The target is the sublancin immunity protein SunI-like PH domain-containing protein from Salipaludibacillus, and the binder is a nanobody, numbered here sequentially along its chain.

Target sequence: MLNVSVRTVADNLVVQWQMASIKIPMKDIIDVRQTEQNNYQGSKKLIRIGSYSGTESCLQITTYSLCYRLQCPHLDEIEGMVVTSMRERVERR

Starting nanobody sequence: QVQLQESGGGLVQPGGSLRLSCAASGFTSPVNLWGWFRQAPGKEREFVAASSWIAGSTNYADSVKGRFTISTDNAKNTVYLQMNSLNSGDTAVYYCAADLGRIGVSNSESDYRYWGQGTQVTVSS

A model of the two together, with the target as the first chain:
């Protein structure tokens, strides 16, 4: 993972790219999926993270209010880690 | 590659019970959303039941509420459909469906990325 990192801290996803860091509360996430980098047609504000051009795919994380698109390598690994972290959050306590 | 394989279909008398299973293989990510759909001859495929692990919820089509129960065995990456009090209207090919990152239960076919080949359930006297 060279440019974009995704990890969990408490009940948040922490997405870091260059000098920026974004916290996404897992309770706000409604969808996580891979999709193509075509023109976005949703109504939510879109935040693009990363600039990787080795694939036409991105990882889209949709919350109640915002849509994030991660453009980076290793999308399968990141998707799996995100969904696993959300499941573990539900299982805690 | 992810594959879904249904099993447990067959011929059953009205009022009888049947348990369908669907096992997932080839997963590199955990399954969160499971669904069951069915298609009778000459009809559109219709929603039967869904379960989401993260949402902690289930949903059923009105026609099966109280008779069918969806459940999962996450260690085996398997979903089940327990079908009780079967009648002729339940005759159909039953399909297992799954999605990885969809959080809420969904009755829409387009929200499911993976599909099985189907298993026949026939209710006849």
């Amino acid at each position: 993972m060279l440019n974009v990192s995704v990890r969990t801290v408490a009940d948040n996803l922490v997405v870091q790219w260059q000098m920026a860091s974004i916290k996404i509360p897992m309770k706000d996430i409604i969808d996580v999926r891979q999709t193509e980098q075509n023109n976005y047609q949703g109504s939510k504000k879109l935040i693009r993270i990363g600039s990787y051009s080795g694939t036409e795919s991105c990882l889209q994380i949709t919350t109640y209010s915002l849509c994030y698109r991660l453009q980076c390598p290793h999308l399968d690994e990141i998707e799996g880690m995100v969904v696993t972290s959300m499941r573990e959050r539900v299982e805690r306590r | 590659q992810v594959q879904l394989q249904e099993s447990g279909g067959g011929l059953v008398q009205p009022g009888g019970s049947l348990r369908l299973s669907c096992a997932a293989s080839g997963f590199t990510s955990p399954v969160n959303l499971w669904g069951w759909f069915r298609q009778a001859p000459g009809k559109e495929r219709e929603f039967v039941a869904a379960s989401s692990w993260i949402a902690g919820s289930t949903n059923y089509a009105d026609s099966v509420k109280g008779r069918f129960t969806i459940s999962t065995d996450n260690a085996k990456n398997t979903v089940y459909l327990q079908m009780n009090s079967l009648n002729s209207g339940d005759t159909a090919v039953y399909y297992c469906a799954a999605d990885l990152g969809r959080i809420g239960v969904s009755n829409s076919e387009s929200d499911y990325r993976y599909w099985g080949q189907g298993t026949q359930v026939t209710v006849s006297s």

The structures and binding effects described below were all computed; none was measured in a laboratory.

## Variant 1: I54V

I54V was predicted to weaken binding to the target, so the starting design remained the template. Ile54 lies in CDR2, and in the template its side chain packed against the target's Met86 and Arg87, on a helix. With Val54 the model no longer placed this part of the interface with confidence, so no replacement contacts can be described. Valine is also hydrophobic but slightly smaller, and the likely cost was reduced contact with the helix.

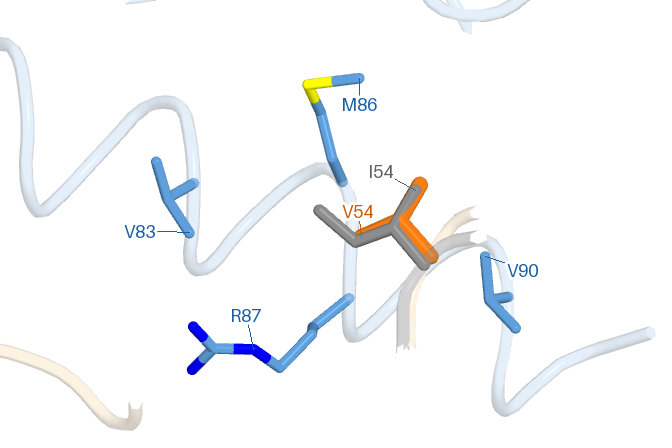
Close-up of I54V, with the old side chain in gray, the new one in orange and the target's Val83, Met86, Arg87 and Val90 in blue. In every panel, a dashed line is a polar contact in that particular model; the text counts only contacts that most of the models share.

## Variant 2: L100G

Under L100G, predicted affinity for the target went down, and the template was kept. Leu100 is in CDR3, where it made only light contact with the target's Glu79 and Val83. Glycine has no side chain to offer either residue, and the model gave no reliable placement for it. The loss of a hydrophobic side chain beside Val83 may account for the result, although the original contact was slight.

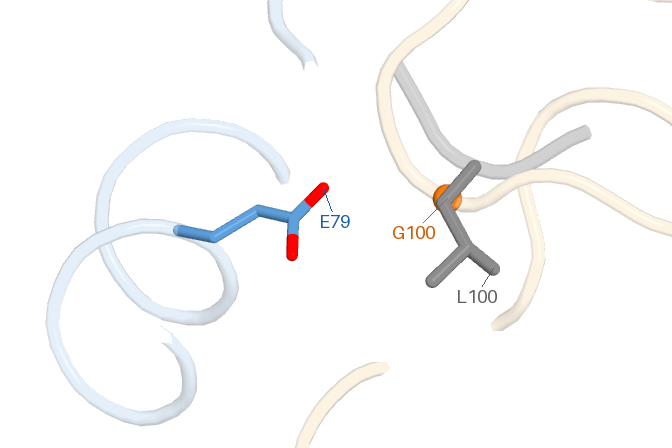
Close-up of L100G beside the target's Glu79.

## Variant 3: I103R

The predicted effect of I103R on binding was neutral, and the template did not change. Ile103, in CDR3, shared a backbone-to-backbone hydrogen bond with the target's Ile30 and packed on Ile30 and Met86. Arg103 kept the backbone hydrogen bond and the packing on Ile30 but lost Met86. In exchange, its side chain hydrogen-bonded to the backbone of the target's Met26 and Ile29. The new polar contacts probably offset the lost hydrophobic one.

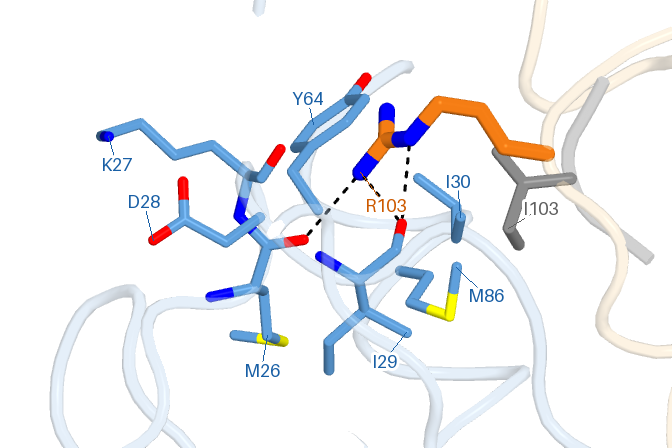
Close-up of I103R, with the target's Met26, Lys27, Asp28, Ile29, Ile30, Tyr64 and Met86.

## Variant 4: N107V

In this binder, N107V was not predicted to alter binding, and the template stayed as it was. Asn107 belongs to CDR3 but made no lasting contact with the target, and neither did Val107. Exchanging a polar side chain for a hydrophobic one probably mattered little because the position lies away from the interface.

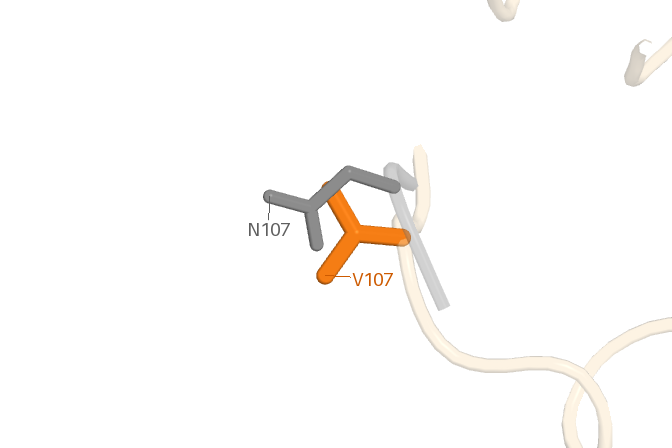
Close-up of N107V, where no target residue is close enough to be drawn.

## Variant 5: N32S

The N32S variant was predicted to bind the target much worse, and it was not carried forward. Asn32, in CDR1, only grazed the target's Val83. Once it was replaced by the smaller, also polar serine, the modelled position at the interface became uncertain. So slight a contact does not explain so large a predicted loss, and the cause remains open.

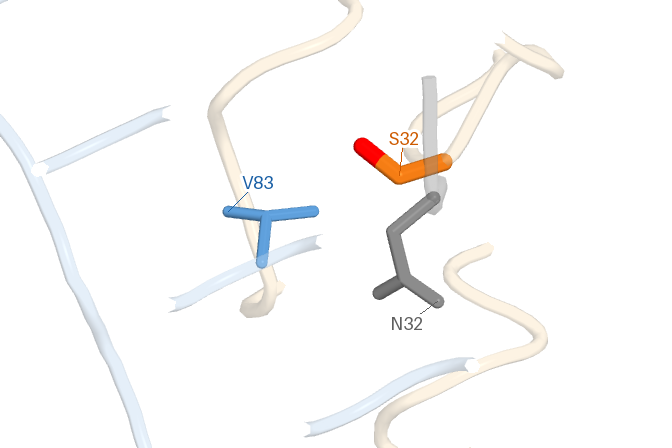
Close-up of N32S near the target's Val83.

## Variant 6: I103L

Grafting I103L onto the template was predicted to loosen its grip on the target, so the template was retained. The starting contacts were again those of Ile103: the backbone hydrogen bond with the target's Ile30, and packing on Ile30 and Met86. Leucine is as hydrophobic as isoleucine and much the same size, yet the model could not settle on a dependable arrangement for it. The difference in side-chain shape, with isoleucine branching closer to the backbone, may be what mattered.

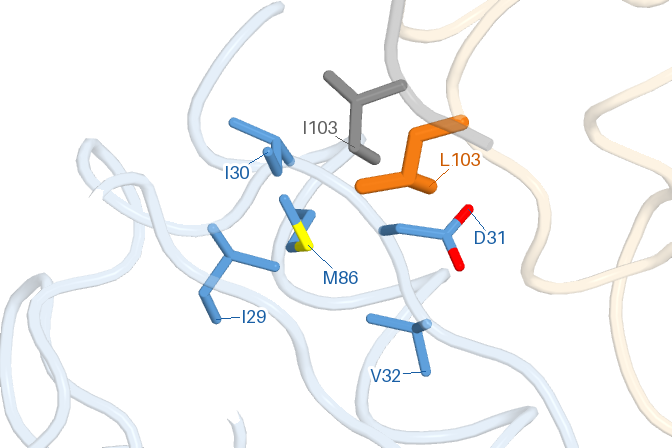
Close-up of I103L, with the target's Ile29, Ile30, Asp31, Val32 and Met86.

## Variant 7: D99L

D99L was predicted to weaken binding to the target, and the template was unchanged. Asp99, in CDR3, formed a salt bridge with the target's Arg33 while sitting close to Asp31, which carries the same negative charge. Leu99 has no charge and cannot form that salt bridge, and its own position was not confidently modelled. Losing the partner for Arg33 probably outweighed any relief from the repulsion by Asp31.

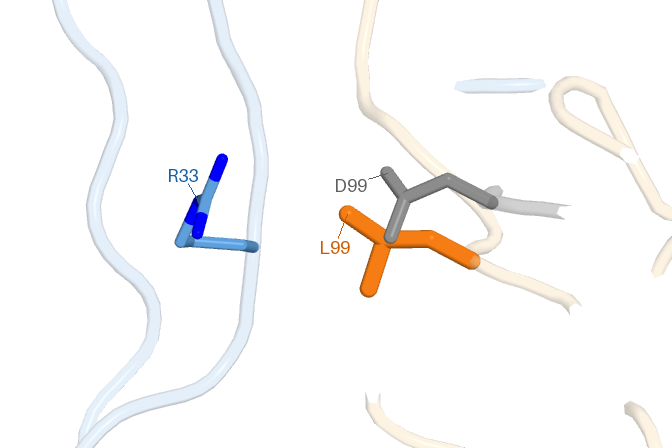
Close-up of D99L beside the target's Arg33.

## Variant 8: G101Y

Under G101Y, predicted affinity for the target went down, and the template was kept. Gly101, in CDR3, joined its backbone to that of the target's Val32 through a hydrogen bond. Tyrosine could in principle make the same backbone bond, but the model gave no trustworthy pose for it. A likely reason is size: a large aromatic side chain may not fit where glycine let the two backbones come close.

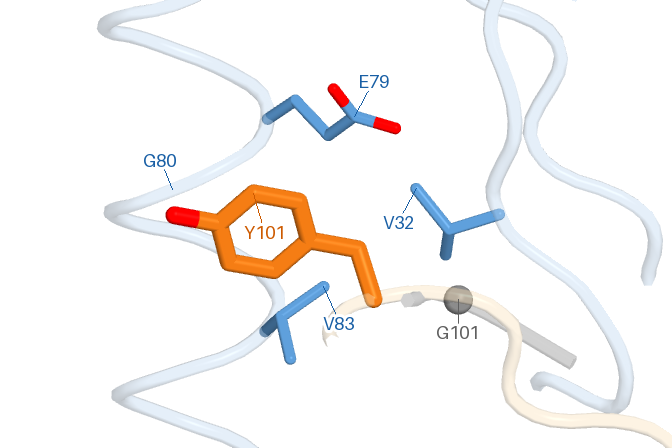
Close-up of G101Y, with the target's Val32, Glu79, Gly80 and Val83.

## Variant 9: D99G

The predicted effect of D99G on binding was detrimental, and the template stood. This substitution removed the side chain of Asp99 altogether, and with it the means of making the salt bridge to the target's Arg33. The placement of Gly99 was itself uncertain. As with D99L, the missing negative charge is the simplest explanation.

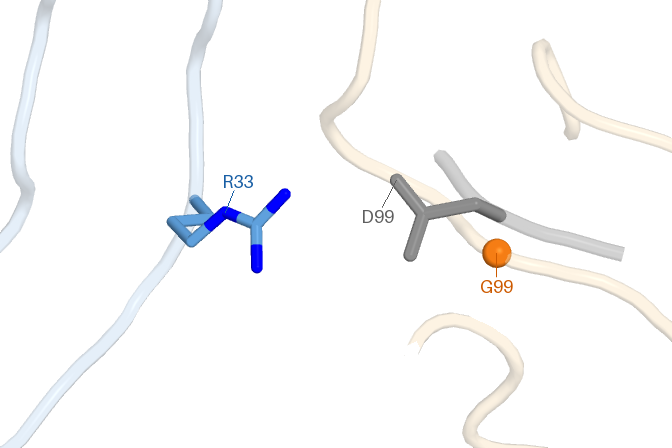
Close-up of D99G beside the target's Arg33.

## Variant 10: W53F

In this binder, W53F was predicted to boost binding by a large margin, and it became part of the new template. Trp53, in CDR2, packed on the target's Arg87 and Glu91 and hydrogen-bonded to Glu91. Phe53 gave up the hydrogen bond but kept both packing contacts and added Val90. Elsewhere in the binder, Thr28 now packed on the target's Asp76, Ser29 packed on Val83, and the backbone of Val31 hydrogen-bonded to Arg87. The smaller aromatic ring may have let the CDR1 loop settle closer to the helix.

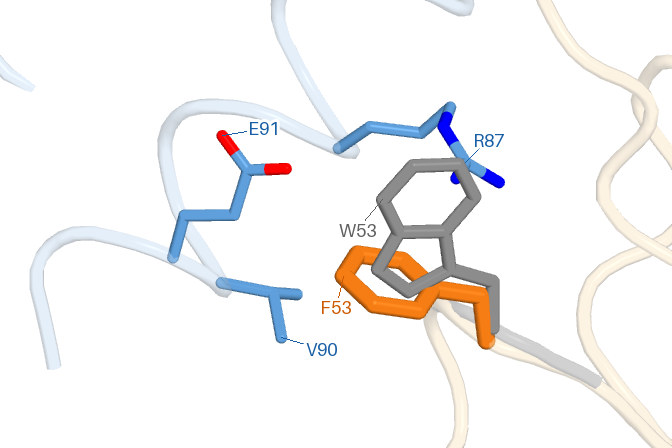
Close-up of W53F, with the target's Arg87, Val90 and Glu91.

## Variant 11: L100K

The L100K variant was predicted to bind the target much worse, so the template carrying Phe53 was kept. In that template, Leu100 packed on the target's Glu79. Lys100 kept this packing and added a salt bridge to the same residue, as its positive charge would allow. At the same time, the packing of the binder's Ser29 on Val83 disappeared. The new salt bridge evidently did not compensate in the prediction, and the listed contacts do not fully explain the size of the loss.

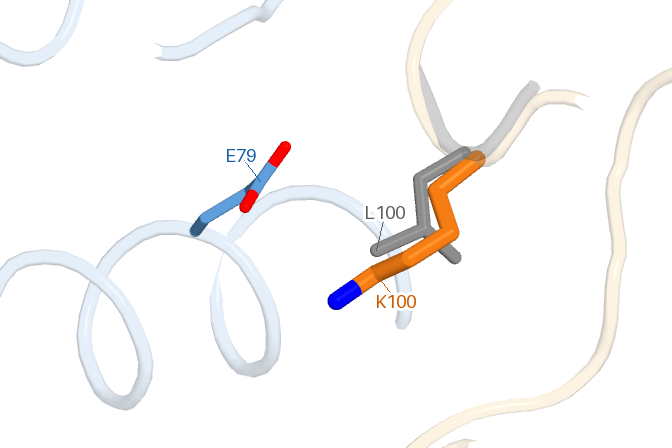
Close-up of L100K beside the target's Glu79.

## Variant 12: T28I

Grafting T28I onto the template was predicted to loosen its grip on the target, and the substitution was dropped. Thr28, in CDR1, packed on the target's Asp76. Ile28 still did so and also reached Gly80, but the neighboring Ser29 lost its packing on Val83. The bulkier hydrophobic side chain probably gained its own contact at the expense of its neighbor's.

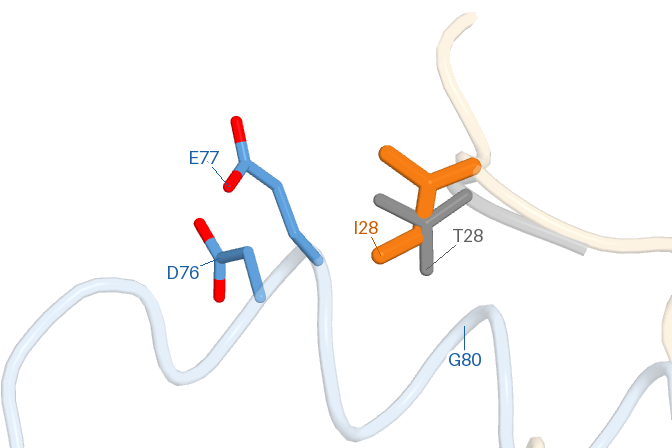
Close-up of T28I, with the target's Asp76, Glu77 and Gly80.

## Variant 13: P30K

P30K was predicted to strengthen binding to the target, and it joined W53F in the template. Pro30, in CDR1, packed on the target's Arg87, and Lys30 packed on the same residue. Lysine and arginine are both positively charged, so charge attraction between them cannot be the reason. The recorded contacts do not explain the gain.

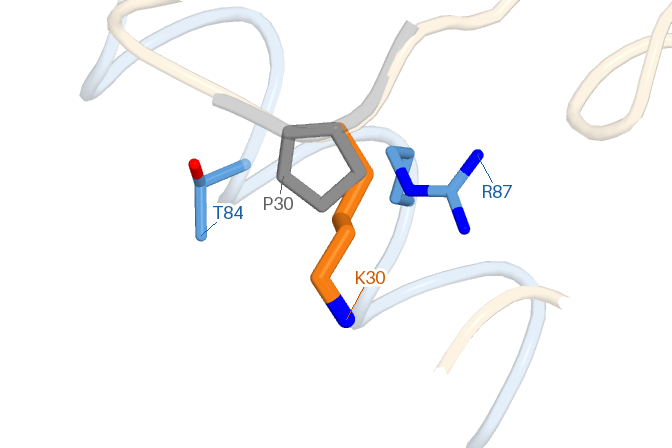
Close-up of P30K, with the target's Thr84 and Arg87.

## Variant 14: D99N

Under D99N, predicted affinity for the target went down, and the template with Lys30 and Phe53 was kept. Asn99 is close to Asp99 in size and remains polar, but it is uncharged. The salt bridge with the target's Arg33 was lost, leaving only faint contact with Val32 and Arg33. Because the size hardly changed, this variant points to the negative charge as the valuable feature of Asp99.

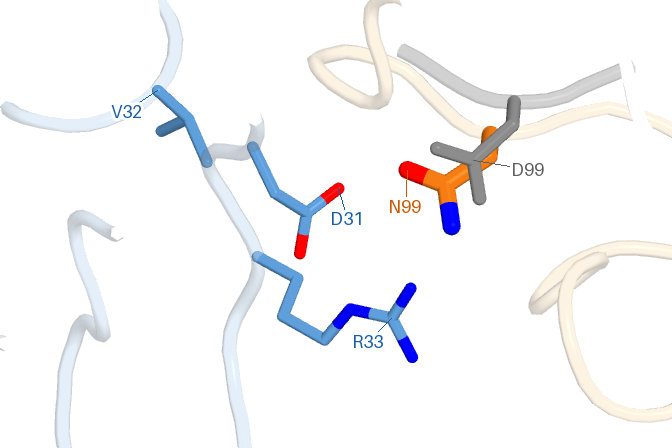
Close-up of D99N, with the target's Asp31, Val32 and Arg33.

## Variant 15: S29R

The predicted effect of S29R on binding was strongly detrimental, and the template was left alone. Ser29, in CDR1, packed on the target's Gly80 and Val83; Arg29 kept only Gly80. The binder's Thr28 also lost its packing on Asp76. In CDR3, Ile103 gained packing on the target's Asp31, while Asp99 no longer sat close to that residue. A long, charged side chain was probably too large for the place that serine had filled.

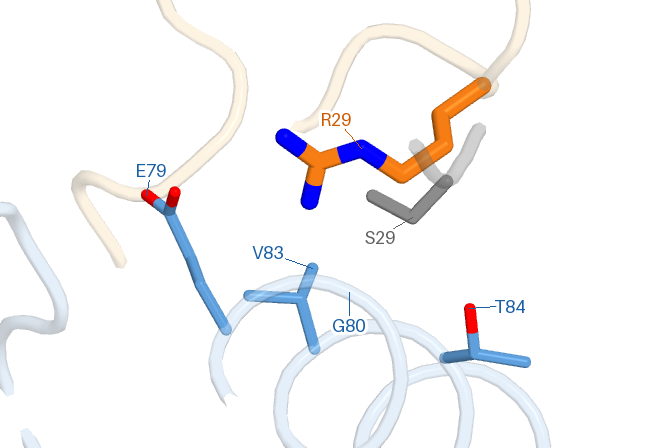
Close-up of S29R, with the target's Glu79, Gly80, Val83 and Thr84.

## Variant 16: I103V

In this binder, I103V was predicted to boost binding, and it was added to the template. Val103 kept the backbone hydrogen bond with the target's Ile30 and the packing on that residue, but gave up Met86. Meanwhile, the binder's Leu100 gained packing on Val83. The slightly smaller side chain may have let CDR3 shift enough to bring Leu100 into better contact.

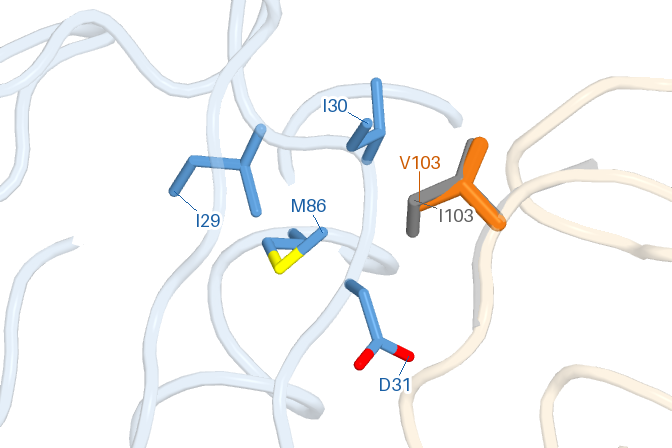
Close-up of I103V, with the target's Ile29, Ile30, Asp31 and Met86.

## Variant 17: I54W

The I54W variant was predicted to bind the target much worse, and the template was not changed. Ile54 by now packed on the target's Met86, Arg87 and Val90. Trp54 held Met86 and Val90 and reached Val83, but lost Arg87. In CDR1, Thr28 lost its packing on Asp76, and Ser29 lost both Gly80 and Val83. The much larger side chain probably crowded CDR1 away from the helix.

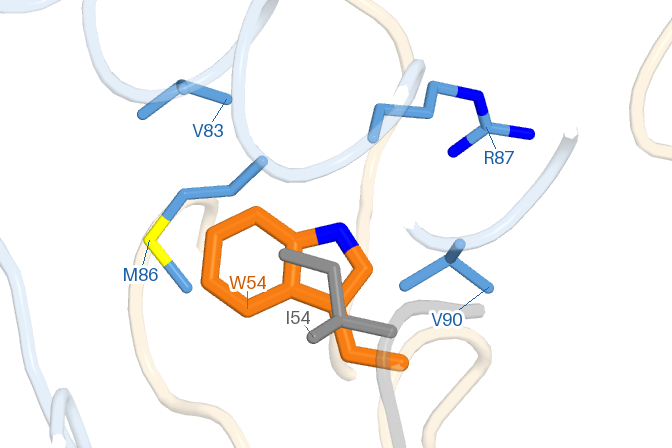
Close-up of I54W, with the target's Val83, Met86, Arg87 and Val90.

## The best design

The best design overall carried W53F, P30K and I103V together, and it was predicted to bind far better than the starting nanobody.

Final nanobody sequence: QVQLQESGGGLVQPGGSLRLSCAASGFTSKVNLWGWFRQAPGKEREFVAASSFIAGSTNYADSVKGRFTISTDNAKNTVYLQMNSLNSGDTAVYYCAADLGRVGVSNSESDYRYWGQGTQVTVSS

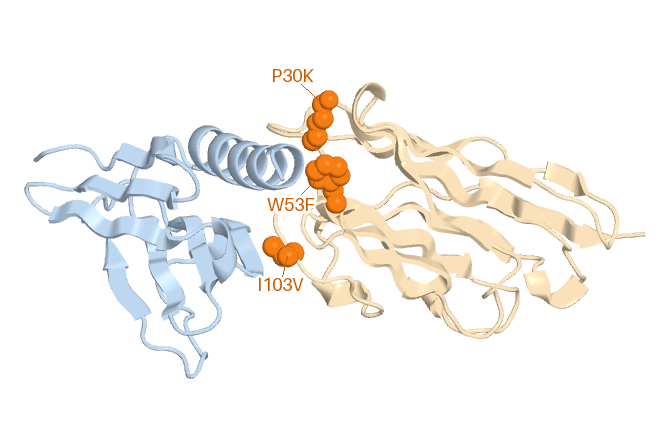
The whole final complex, with the target in pale blue, the binder in pale orange and the side chains that differ from the start shown as orange spheres.

## What this target wants from a binder

The predictions favor a binder that addresses two surfaces at once: the helix running from Asp76 to Glu91, and the strand from Ile30 to Gln34.

On the helix, position 53 favors phenylalanine over tryptophan, packed on Arg87, Val90 and Glu91. Position 54 favors isoleucine; both the smaller valine and the much larger tryptophan were predicted to be worse. Positions 28 and 29 favor the small threonine and serine, which fit against Asp76, Gly80 and Val83. Lysine is preferred to proline at position 30, for reasons the contacts leave unclear. Position 100 favors leucine, since neither glycine nor a lysine with its own salt bridge to Glu79 did as well.

On the strand, position 99 needs a negative charge to pair with Arg33, as leucine, glycine and asparagine all fell short. Position 101 favors glycine over tyrosine beside Val32. Position 103 favors valine next to Ile30. Arginine was tolerated there in the starting design, while leucine was not favored.

In the final model, Asn74 also hydrogen-bonds to Arg87 and Arg113 forms a salt bridge with Glu79. Neither position was varied, so their importance is unknown. Asn32 is best left in place, although its role is unexplained, and position 107 appears free to change, at least to valine.

Above all, the predictions advise against bulk that disturbs CDR1, and against counting a new contact as a gain before checking what its neighbors have lost.